Nanobody designs against an Xcc1710-like domain-containing protein

The target is an Xcc1710-like domain-containing protein from a Chromatiales bacterium.

Target sequence: MQFNREQSGGNIIRSFSAGELRINDAIFTNHVIVSTDTIIENWSPEKIMNLSIADFSEVLSATPEVIVFGTGITQTFPPGALMTDILRQGVGFEVMDTGAACRTFNILAAEQRNVIAALLVR

Starting nanobody, numbered sequentially along the chain like the target: EVQLVESGGGLVQPGGSLRLSCAASGVTGDVLLMGWFRQAPGKGREFVATHVILDGTERTNYADSVKGRFTISRDNAGNSVYLQMNSLRAEDTAVYYCLFIPPDEDPDDFVAPYWGQGTQVTVSS

The two are predicted to dock like this:
Amino acid sequence: MQFNREQSGGNIIRSFSAGELRINDAIFTNHVIVSTDTIIENWSPEKIMNLSIADFSEVLSATPEVIVFGTGITQTFPPGALMTDILRQGVGFEVMDTGAACRTFNILAAEQRNVIAALLVR
Amino acid sequence: EVQLVESGGGLVQPGGSLRLSCAASGVTGDVLLMGWFRQAPGKGREFVATHVILDGTERTNYADSVKGRFTISRDNAGNSVYLQMNSLRAEDTAVYYCLFIPPDEDPDDFVAPYWGQGTQVTVSS
């Protein structure tokens, strides 16, 4: 029902499977950072065990209310120091598998919350 | 195909009340998010209230400008959402839209939000 759709366009995550993410009409095979109006597709984070605040510096500069971190097909927890460092900046940090992160992003974005999804596409 | 029909708008004096309804048809199963947004002349669409069911947990959210005056509720059986609007003010004048997000039936595909056509609320003395 495109007649009633917002014309300024927000990012809506349409599908996710291992190695493939669809946002609106575009397909991504790399890791991405998604906000309501921006997609950063050259995100190259360290492996989860080595993640640090530096991997999220561009996300944090946008001052989101919450970061939803999708860790791939299965949930894997990053180092506790990373979670602590992000929370100290007053930013929520939610870790889940990428499929769940996509759903969570779509809900929060629909509520016009200041949410950013950081998604591992694997 | 999902269709959303809003009703209950109208002209009301400041301090008055209105109850908006939104009925969804073509939706089978549970609904993940039901909500209300509004758009005043010359402004962007503004969040008003949502009712969300996620992972078995219910929550409601309200814009600060309507907290304590508006109440969102839903019909357990009919996939309808309501907005009770009390203590209405001139700044509440807007077209009110309902929003639905049904749950995904395919874990790989996500359903985009559905929007209604809107119902006019005018608060004027």

Every structure and binding outcome described here is a computational prediction, not a measurement.

Variant 1. The edit V111→I, in the binder's CDR3 loop, is predicted to be damaging relative to the starting design, our first parent. V111 has no consistent contact with the target, and isoleucine adds only one carbon, yet the variant cannot be placed on the target with confidence. The contacts do not explain why.

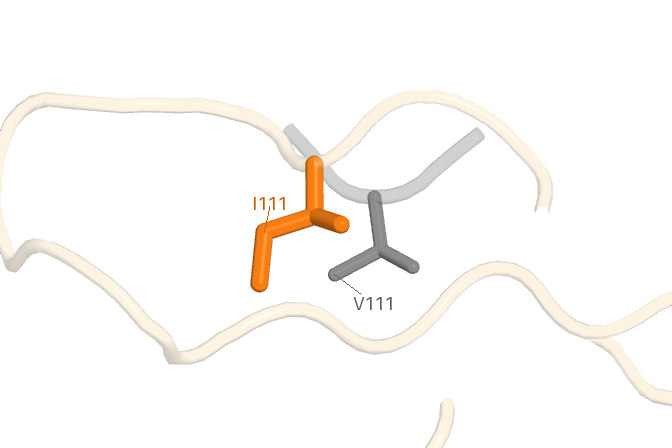
V111→I, with no target residue near enough to draw; close-ups show the old side chain in gray, the new one in orange and target residues in blue. Here and below, any dashes link polar atoms that lie close in one sampled model; the discussion ignores those that don't recur across predictions.

Variant 2. Together, L33→R in CDR1 and I101→L and D109→N in CDR3 are predicted to be strongly damaging. In the parent, L33 rests against target E111, I101 grazes target A110, and D109 brushes target R14 and S15. An arginine near a glutamate might suggest a salt bridge, but no reliable binding pose emerges, and the loss cannot be assigned to any one edit.

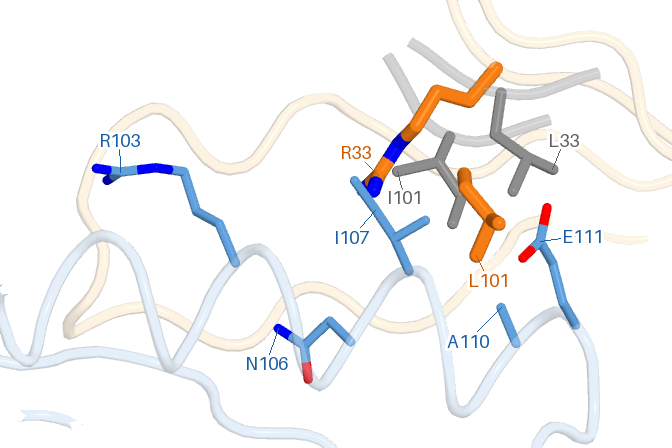
L33→R and I101→L, with the variant laid onto the parent's pose, beside target R103, N106, I107, A110 and E111.

Variant 3. The prediction for P113→R, in CDR3, is that it is damaging. The proline only skims target I12, and with arginine the binder's placement becomes uncertain. So light a contact explains little, and the parent stays as it is.

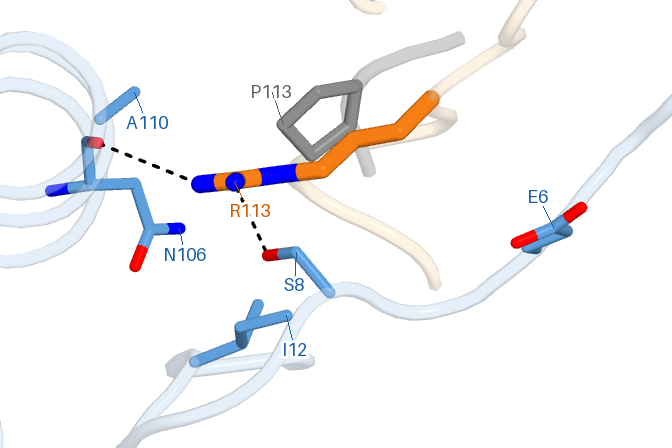
P113→R, with target E6, S8, I12, N106 and A110.

Variant 4. Combining L32→I in CDR1 with D104→N and F110→S in CDR3 is predicted to be damaging. L32 and D104 lie at the margins, just reaching target I107 and R103, respectively. Binder F110 is far more involved: it nestles between target I13 through F16 and the helix residues C102 and R103, while its backbone hydrogen-bonds to that of R14. The variant has no dependable pose. Small, polar serine cannot replace an aromatic ring's packing, which makes it the likeliest cause, though the other edits may contribute.

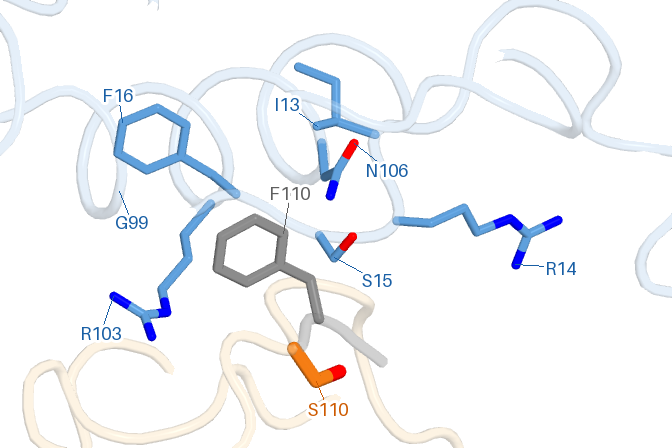
F110→S, with target I13, R14, S15, F16, G99, R103 and N106.

Variant 5. The CDR3 edit D109→T is predicted to be advantageous. Like the aspartate, threonine only brushes target R14 and S15, so no new contact at this position accounts for the gain. These target residues lie in a strand, and threonine's branched side chain favors an extended backbone, so it may help the loop lie alongside them. This variant becomes the parent.

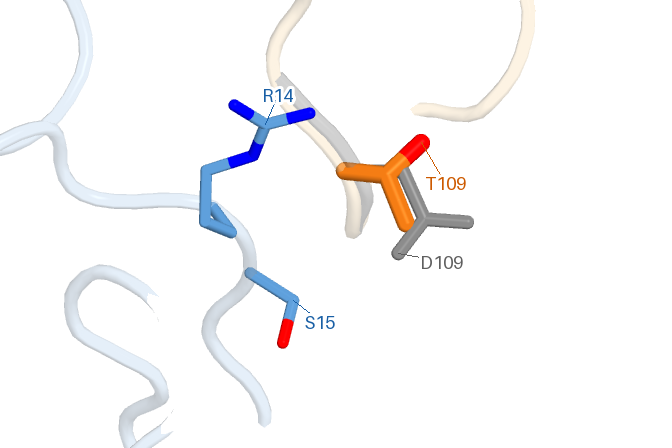
D109→T, beside target R14 and S15.

Variant 6. R59→K in CDR2, with D108→W and F110→D in CDR3, is predicted to be severely damaging. In the parent, R59 forms a salt bridge with target E111, although it also sits near the like-charged target R113. D108 makes a backbone hydrogen bond with target F16, and the F110 pocket now includes target G99. Lysine keeps the charge, but tryptophan adds much bulk and aspartate brings a charge to the ring's packing site. No convincing complex results, and the three effects cannot be separated.

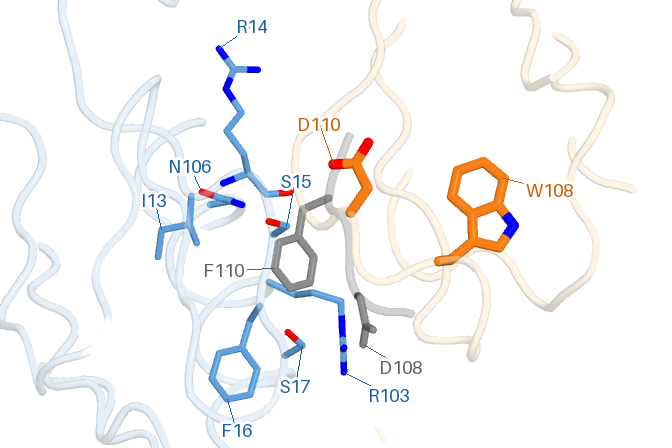
F110→D and D108→W, with target I13, R14, S15, F16, S17, R103 and N106.

Variant 7. Making L33→V, T109→I and F110→I at once is predicted to be very damaging. In the parent, L33 lightly touches target I107, A110 and E111, T109 skims the strand, and F110 fills its pocket. All three replacements are hydrophobic, yet the pose is unresolved. Position 110 may need a flat ring as well as a greasy side chain, but this combination cannot establish that.

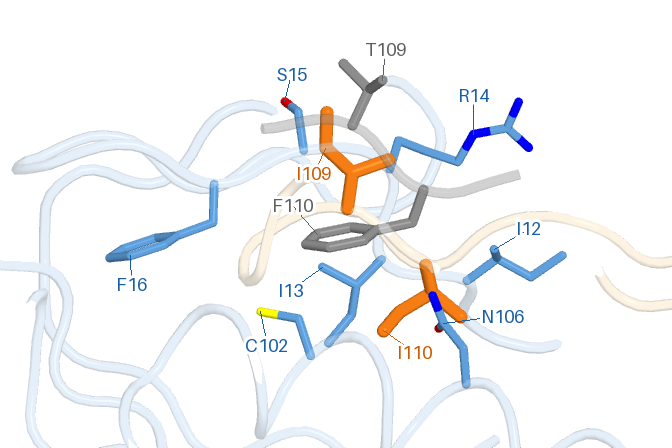
F110→I and T109→I, with the variant laid onto the parent's pose, near target I12, I13, R14, S15, F16, C102 and N106.

Variant 8. On its own, F110→E is predicted to be strongly damaging. The phenylalanine's extensive packing between strand and helix gives way to a complex that cannot be modelled confidently. Here the loss belongs to position 110 alone. Although target R14 and R103 are positively charged, the site apparently needs the ring's nonpolar surface more than a complementary charge.

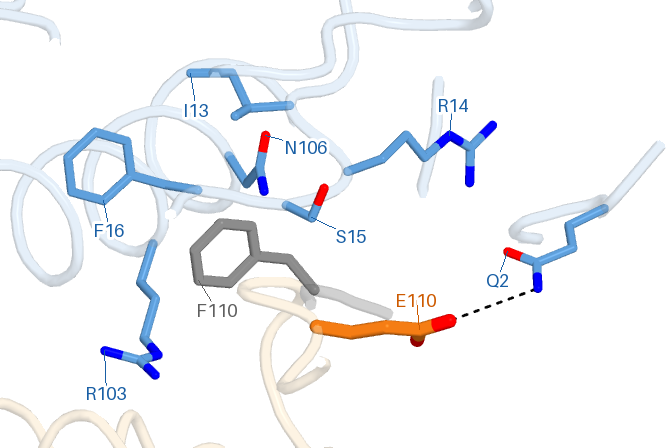
F110→E, with target Q2, I13, R14, S15, F16, R103 and N106.

Variant 9. L54→A in CDR2, joined by P107→R and F110→Y in CDR3, is predicted to be highly damaging. Alanine shortens a side chain that leans on target I107, arginine puts a positive charge where proline grazes target R103, and tyrosine adds a hydroxyl to the pocket-filling ring. Any of these could explain the lack of a reliable pose, so tyrosine itself is not ruled out.

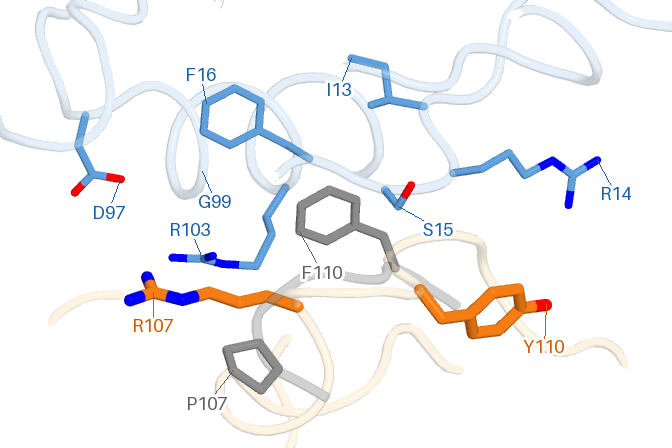
F110→Y and P107→R, with target I13, R14, S15, F16, D97, G99 and R103.

Variant 10. The CDR3 edits P103→E, V111→I and P113→R are together predicted to be strongly advantageous. None of the old residues holds a steady target contact in the parent. Now binder R113 packs against target I12, presumably through its hydrocarbon stem, and I111 grazes target R14, while E103 still makes no lasting contact. The binder also shifts, bringing its I101 against target I107 and its framework W115 against target E6. It gives up F37's packing on target Q112 and a salt bridge from D104 to target R103. V111→I and P113→R were each damaging alone in the starting design, so their effect seems to depend on context, perhaps on E103, T109 or each other. No single edit can take the credit, and all three are carried into the new parent.

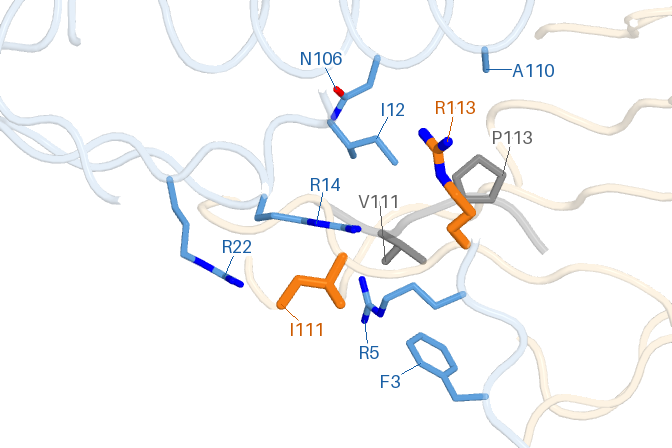
P113→R and V111→I, with target F3, R5, I12, R14, R22, N106 and A110.

Variant 11. D108→I is predicted to be severely damaging. The parent's backbone hydrogen bond from D108 to target F16 gives way to an uncertain pose. Isoleucine has the same backbone groups, so the aspartate side chain probably matters indirectly, perhaps through loop shape or its charge.

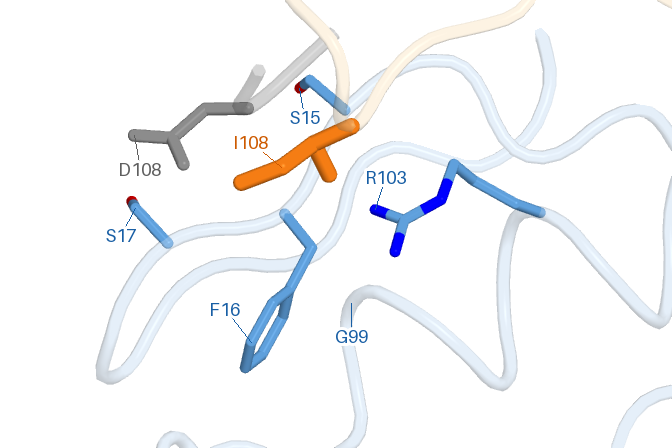
D108→I, with target S15, F16, S17, G99 and R103.

Variant 12. The edit I101→L is predicted to be damaging. Isoleucine packs against target I107, whereas leucine meets the polar N106 in a shifted pose. Binder L32 gains packing on target R103 and I107, and binder E103 gains a salt bridge with target R103, but W115 leaves target E6. The new contacts evidently do not compensate, suggesting that even the branching of a side chain helps set how the binder sits.

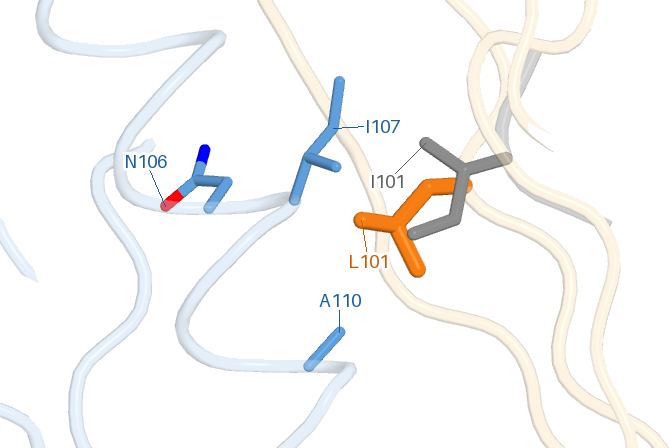
I101→L, beside target N106, I107 and A110.

Variant 13. In combination, I101→L, D108→I and A112→G are predicted to be very damaging. L101 again trades target I107 for N106, I108 keeps the backbone bond to target F16, and G112 brushes target I12 and R14, where alanine had no steady contact. The binder moves, and its N61 gains a hydrogen bond to target E111, but F110 loses its packing on target I13, S15 and F16. That loosened anchor plausibly contributes, although none of the edits is at position 110.

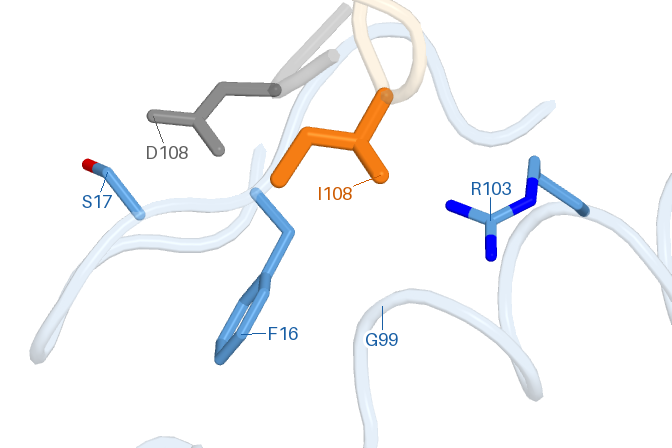
D108→I, with target F16, S17, G99 and R103.

Variant 14. Taken alone, A112→G is predicted to be strongly damaging. Glycine again picks up faint contacts with target I12 and R14, but the pose changes, parting binder I101 from target I107 and W115 from target E6. Since the alanine has no steady contact in the parent, its likely role is to restrain CDR3, which glycine makes more flexible.

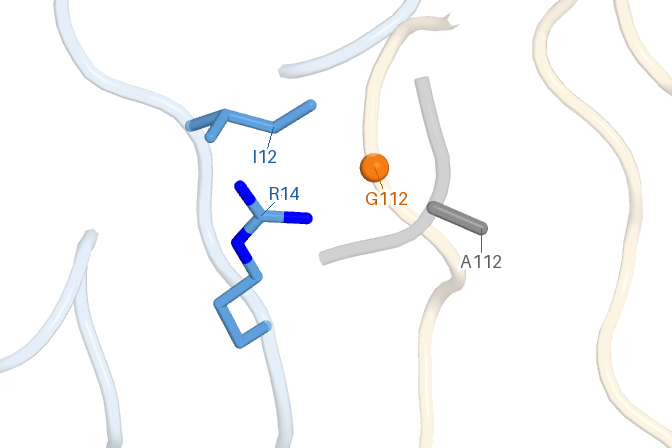
A112→G, with the parent laid onto the variant's pose, near target I12 and R14.

Variant 15. D104→A is predicted to be highly damaging. Neither side chain holds a steady target contact, yet the binder repositions. Its L32 gains packing on target I107, its R113 reaches target A110, and its R59 moves away from the like-charged target R113. In exchange, I101 leaves target I107 and D108 loses its backbone bond to target F16. The aspartate may help hold CDR3 in shape.

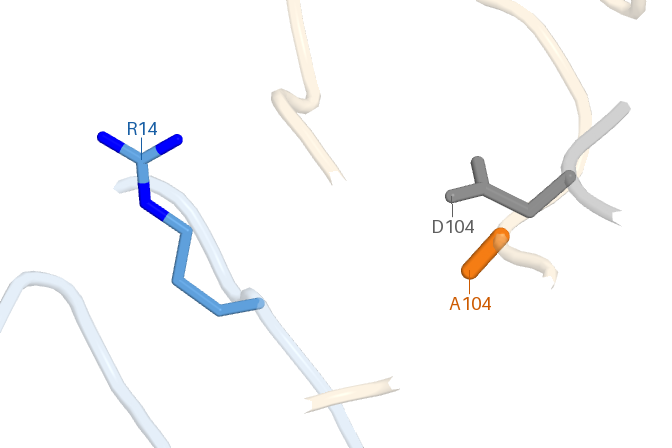
D104→A, with target R14.

The best design overall is variant 10, carrying P103→E, D109→T, V111→I and P113→R. It is predicted to be strongly advantageous relative to the start, although its modelled interface is only moderately confident.

Final sequence: EVQLVESGGGLVQPGGSLRLSCAASGVTGDVLLMGWFRQAPGKGREFVATHVILDGTERTNYADSVKGRFTISRDNAGNSVYLQMNSLRAEDTAVYYCLFIPEDEDPDTFIARYWGQGTQVTVSS

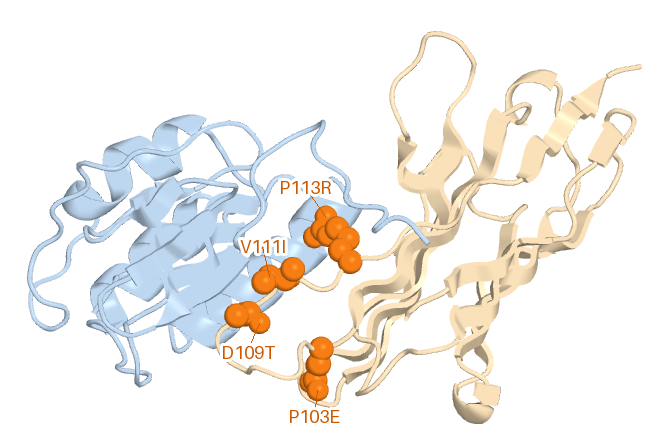
The whole final complex, with the target in pale blue, the binder in pale orange and the side chains that differ from the start as orange spheres.

The predictions favor a binder that places phenylalanine at position 110, between the target's strand and helix, with backbone hydrogen bonds from F110 and D108 to target R14 and F16. Along the helix, the favored design uses hydrophobic side chains: L33, V52 and I101 on target I107, L54 on target T104, and F37 on target A110. Target E111 takes a hydrogen bond from T50 and a salt bridge from R59, while binder R45 and F47 hydrogen-bond to target Q112 through the backbone. Binder R113, Y114 and W115 extend the packing to target I12, F3 and E6, respectively. Many of these contacts are never tested by a single edit.

Within CDR3, the predictions favor threonine at 109 and the combination of E103, I111 and R113. They disfavor glutamate at 110, and probably other departures from phenylalanine, as well as isoleucine at 108 and leucine at 101. They also favor keeping D104 and A112, which appear to support the loop without steadily touching the target.